# Designing a minibinder for a bacterial hydrolase

The target is a bacterial oxidized purine nucleoside triphosphate hydrolase.

Target sequence: MDDAIRNRNVDYRGCPDKIDWSTWDPNMHATLLFILRGKKVLLIHKKTGLGAGKVNAPGGKIEEGETAEQAAIREVREEVKIEVDSPTEMGILRFQFVDDECLALHCTVFCASKFQGNPSKTTEAEPFWCSFDEIPYDQMWADDAFWIPGMLSGKKFDGEFVFDGELMLWSNLRWR

Starting binder sequence: MSEEAKKLKEEFSKEFQEASEEVEKHNDEDSIEQLEQFKNLFENAMSLGLEKAIAHILKVFKFMYALYLASQ

All structures and outcomes here are computed predictions, and none has been checked by experiment.

## The binder's helix 3 and the loop before it

What does S71V do, near the end of helix 3? The modelled interaction stays about the same. Serine has no steady partner, while valine rests against the target's R13, apparently to little effect. The starting design remains the running best.

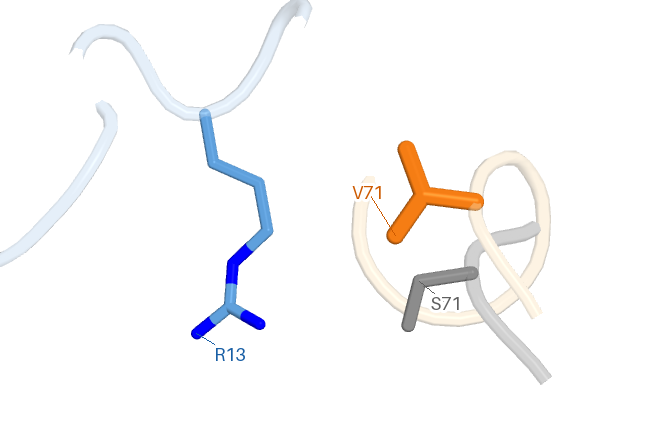
S71V beside the target's R13, with the old side chain gray, the new one orange and target residues blue. Dashes in these pictures mark polar contacts in a single prediction; some don't hold up in repeat predictions, and the text doesn't count them.

What about V60N, in the middle of that helix? The modelled interaction gets stronger, and this mutant becomes the running best. Both valine and asparagine lie against the target's F146, so that contact does not explain the gain. The amide may suit a spot where polar backbone groups are also nearby.

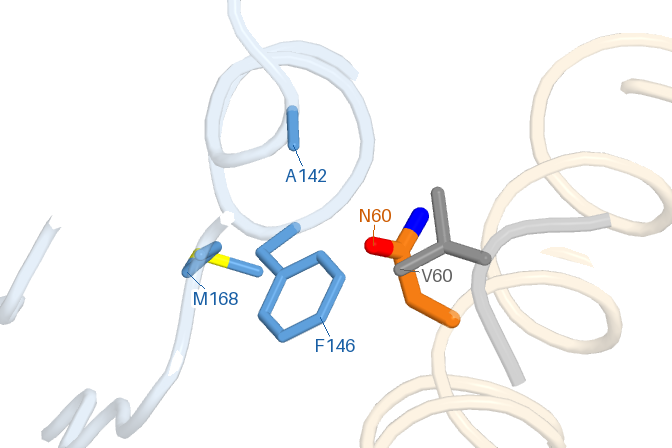
V60N with the target's A142, F146 and M168.

How does G49Y fare, in the loop before helix 3? It makes the modelled interaction weaker and is dropped. Neither residue holds a contact with the target, but the binder's H56 loses a hydrogen bond to the backbone of the target's Y137. Glycine allows turns that other residues resist, so tyrosine may strain the loop.

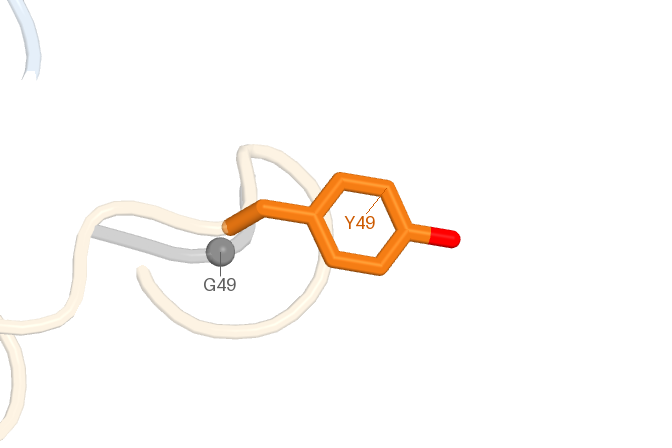
G49Y, with no target residue close enough to draw.

## Where helices 2 and 3 face the target

What happens with F38A, in helix 2? The modelled interaction gets much weaker, so F38 stays. Its ring sits against the target's F146, whereas alanine makes no lasting contact. The binder's H56 also loses its hydrogen bond to target Y137, and its M64 leaves target M168. Removing the ring probably opens a hydrophobic cavity and unsettles the neighbouring helix.

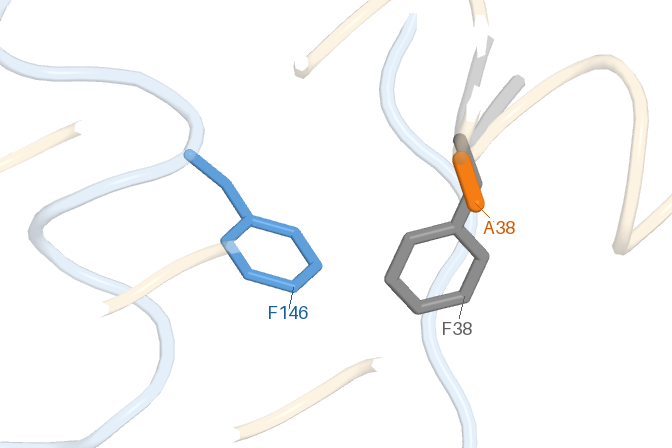
F38A with the target's F146.

And K52H, early in helix 3? The modelled interaction weakens, and lysine is kept. K52 forms a salt bridge with the target's E134. Histidine still touches E134, meets target Y137 and hydrogen-bonds to the backbone of target I135, but the salt bridge is gone. Histidine is shorter and mostly uncharged, and its new contacts seem not to repay that loss.

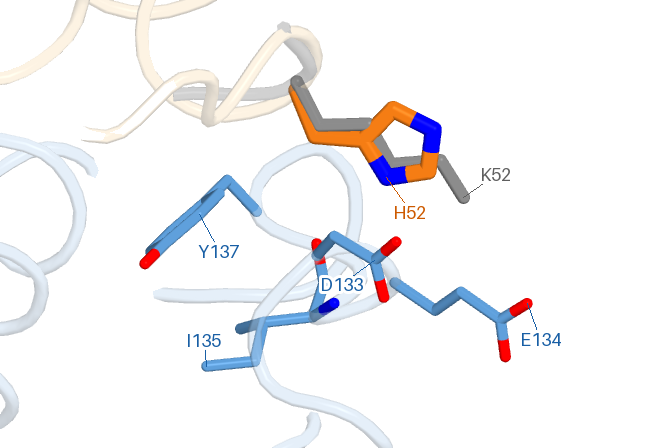
K52H with the target's D133, E134, I135 and Y137.

What comes of N44L, in helix 2? The modelled interaction strengthens, and N44L joins V60N in the running best. Asparagine hydrogen-bonds to the target's K155; leucine instead nestles against K155 and the target's W175. Lysine has a long hydrocarbon stem, which together with the tryptophan ring plausibly makes a good seat for a medium-sized hydrophobic side chain.

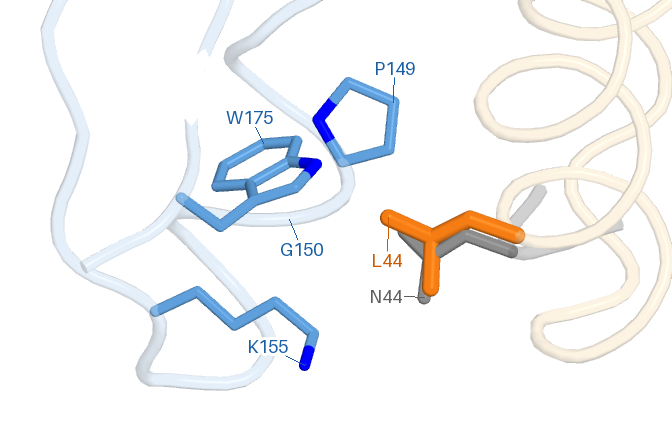
N44L with the target's P149, G150, K155 and W175.

Does M64Q, in helix 3, change things? The modelled interaction holds about level, and the mutation is not adopted. Methionine leans on the target's M168 and W170, while glutamine only brushes the strand from M168 to S171. New contacts from binder Q34 to target W170 and from binder K52 to target Y137 may compensate.

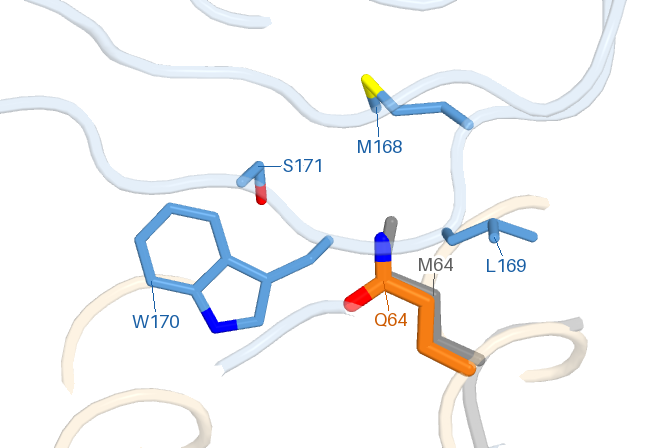
M64Q with the target's M168, L169, W170 and S171.

What follows from L44W, back in helix 2? The modelled interaction becomes far weaker, and leucine stays. Tryptophan keeps the target's K155 but trades W175 for G150. The binder's Q37 and L48 lose hold of the target's N172 and S153, respectively, and binder H56 loses its hydrogen bond to target Y137. The large ring probably overfills this spot and levers its neighbours away.

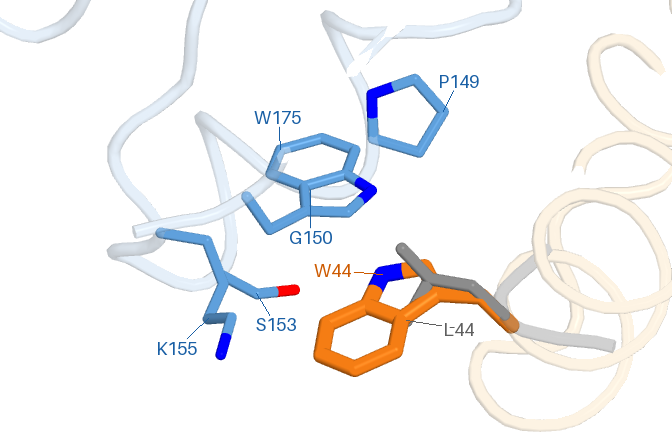
L44W with the target's P149, G150, S153, K155 and W175.

How about L41P, a turn earlier? Here the modelled interaction weakens sharply, so L41 is retained. Proline touches the target's F146 as leucine does, but binder N60 loses F146, and binder M64 loses target M168 and W170. Binder Q34 and L44 pick up target W170 and G150, respectively. Proline cannot donate a backbone hydrogen bond, so it likely bends helix 2 and shifts the whole binding face.

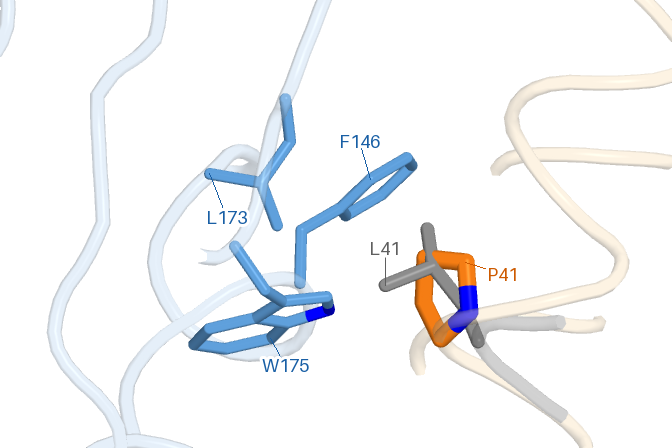
L41P with the target's F146, L173 and W175.

## Along helix 3

What is the effect of F63Y? The modelled interaction is essentially unchanged, and the running best stands. Phenylalanine rests on the target's L167, while tyrosine grazes L167, M168 and L169. The binder's M64 shifts from target M168 to L169. There seems to be room for the added hydroxyl, but no reward for it.

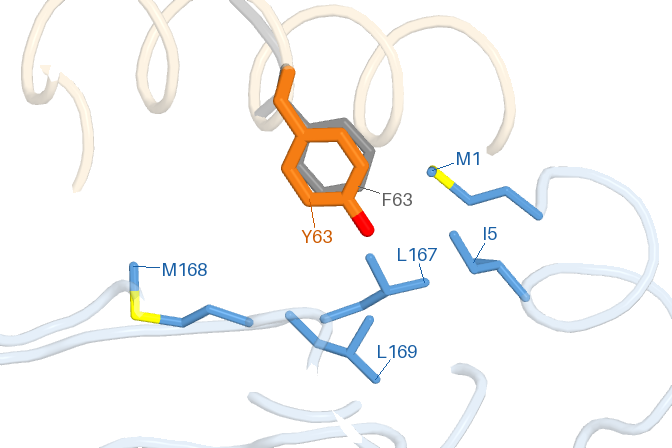
F63Y with the target's M1, I5, L167, M168 and L169.

What does S71N bring? It leaves the modelled interaction much as it was and is set aside. Where serine has no regular contact, asparagine skims the target's R13 and G14, probably too lightly to matter.

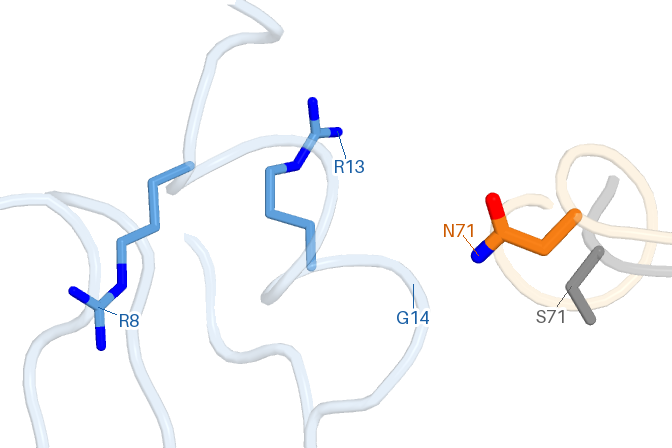
S71N with the target's R8, R13 and G14.

And S71R, at the same position? Again the modelled interaction hardly moves, so serine remains. Despite its reach, arginine finds no stable partner either. With hydrophobic, polar and charged replacements all faring alike, position 71 appears to lie beyond the working interface.

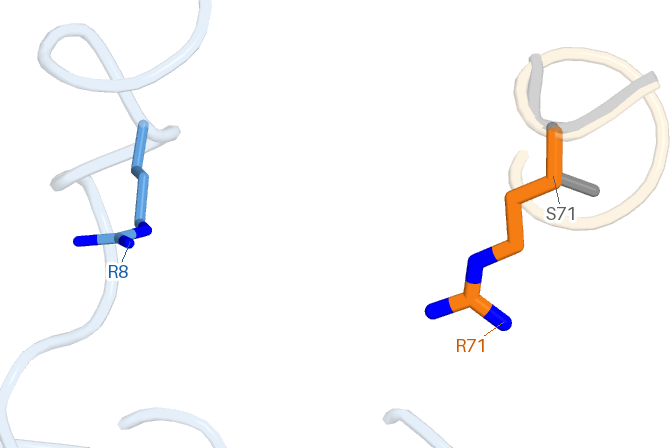
S71R with the target's R8.

Where does K52V lead? The modelled interaction gets much weaker, and K52 stays. Valine touches the target's Y137 but gives up all contact with E134, and binder H56 loses its hydrogen bond to Y137. Histidine at least reaches E134, which may be why it costs less. Both mutants point to the value of lysine's salt bridge.

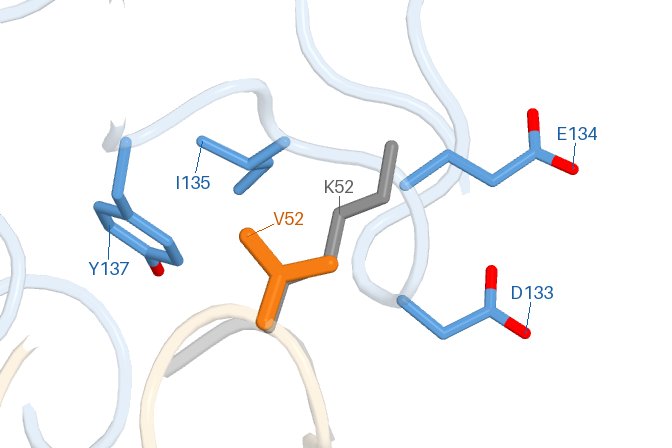
K52V with the target's D133, E134, I135 and Y137.

What about H56Q, one turn along? The modelled interaction grows stronger, and the running best now carries N44L/H56Q/V60N. Histidine touches the target's Y137, D138, A142 and A145 and hydrogen-bonds to the Y137 backbone. Glutamine keeps only the packing against Y137 and A145, but binder N60 gains a hydrogen bond to the backbone of target A142.

The flexible glutamine may leave room for N60 to settle in. The histidine's hydrogen bond, lost in several mutants with weaker predicted binding, is evidently not essential in itself.

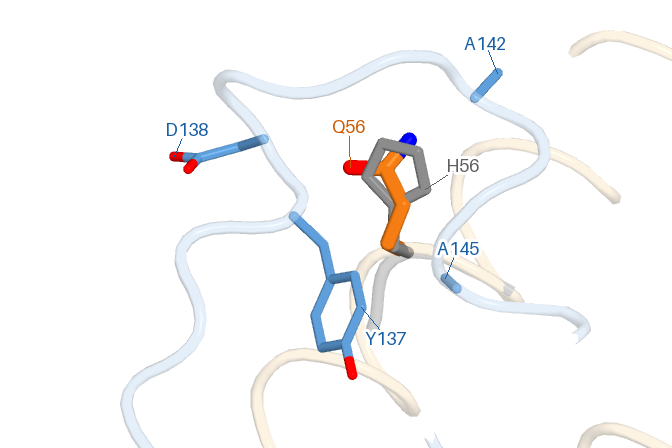
H56Q with the target's Y137, D138, A142 and A145.

## Across the binder's three helices

How does E4K play out, in helix 1? The modelled interaction is about as strong as before, and the mutation is left behind. Neither side chain engages the target steadily, which probably explains why reversing the charge matters so little.

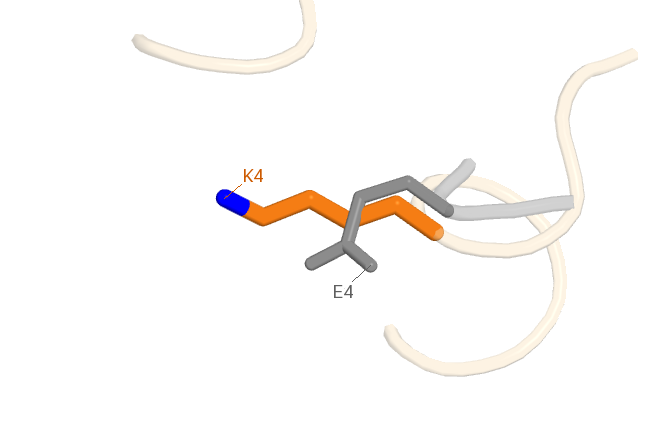
E4K, with no target residue near enough to show.

What happens with M64E, in helix 3? The modelled interaction shows no clear change, so methionine stays. M64 lies along the target's M168, L169 and W170, whereas glutamate makes only glancing contact with L169, W170 and S171. Binder D30 also loses its contact with target D17 and its hydrogen bond to target W170. As with glutamine, the result suggests that methionine's close packing is dispensable.

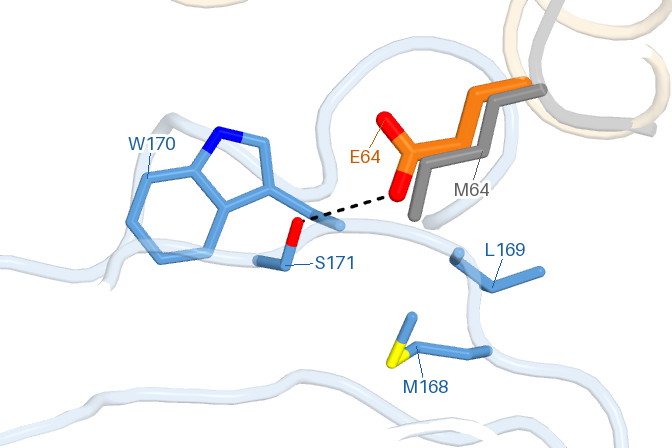
M64E with the target's M168, L169, W170 and S171.

And L41I, in helix 2? The modelled interaction remains comparable, and the running best keeps leucine. Isoleucine preserves the contact with the target's F146 and adds one with L173. Unlike proline, it offers similar hydrophobic bulk with a normal backbone, which is probably what this position needs.

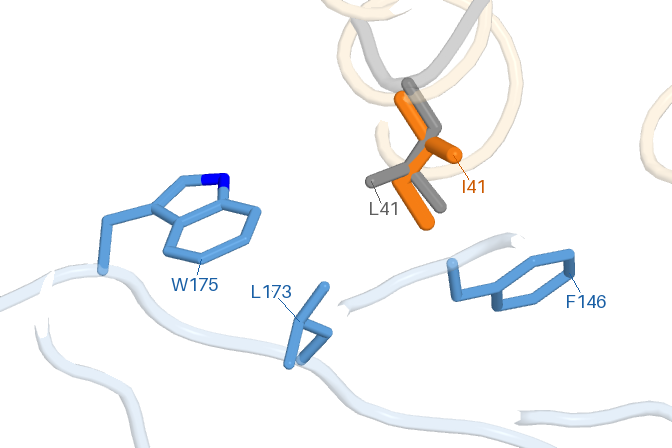
L41I with the target's F146, L173 and W175.

## What this target wants from a binder

The best design overall is N44L/H56Q/V60N. Its modelled interaction is far stronger than that of the starting design, and its interface is predicted with confidence.

Final binder sequence: MSEEAKKLKEEFSKEFQEASEEVEKHNDEDSIEQLEQFKNLFELAMSLGLEKAIAQILKNFKFMYALYLASQ

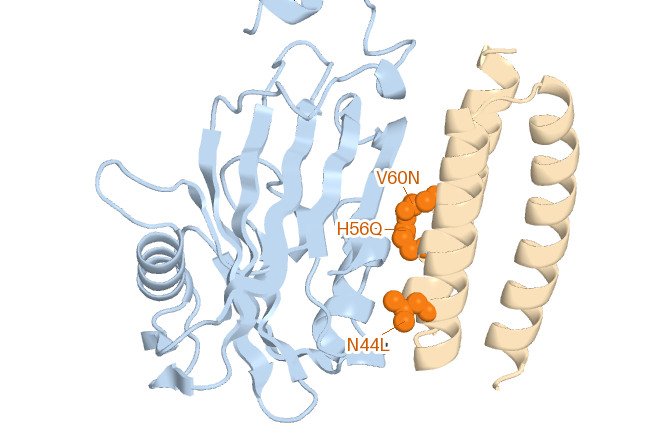
The final complex, with the target pale blue, the binder pale orange and the side chains that differ from the start as orange spheres.

The predictions favor a hydrophobic cluster around the target's F146, with the binder's aromatic F38 and either leucine or isoleucine at position 41. At binder position 44 they favor leucine, seated against the target's K155 and W175. On helix 3 they favor lysine at 52, paired with the target's E134, and amides at 56 and 60: glutamine against target Y137 and A145, and asparagine bonded to the backbone of target A142.

The binder's Q34 and Q37 also hydrogen-bond to the target strand around S171, and its L48, L50, A53, I57 and L67 add hydrophobic contacts, though none of these is tested by mutation. Binder positions 4, 63, 64 and 71 tolerate the replacements tried without a predicted gain.

The changes to avoid, according to the predictions, are shrinking the binder's F38 to alanine, putting proline at 41, crowding 44 with tryptophan, replacing the loop's G49 with tyrosine and giving up the positive charge at 52.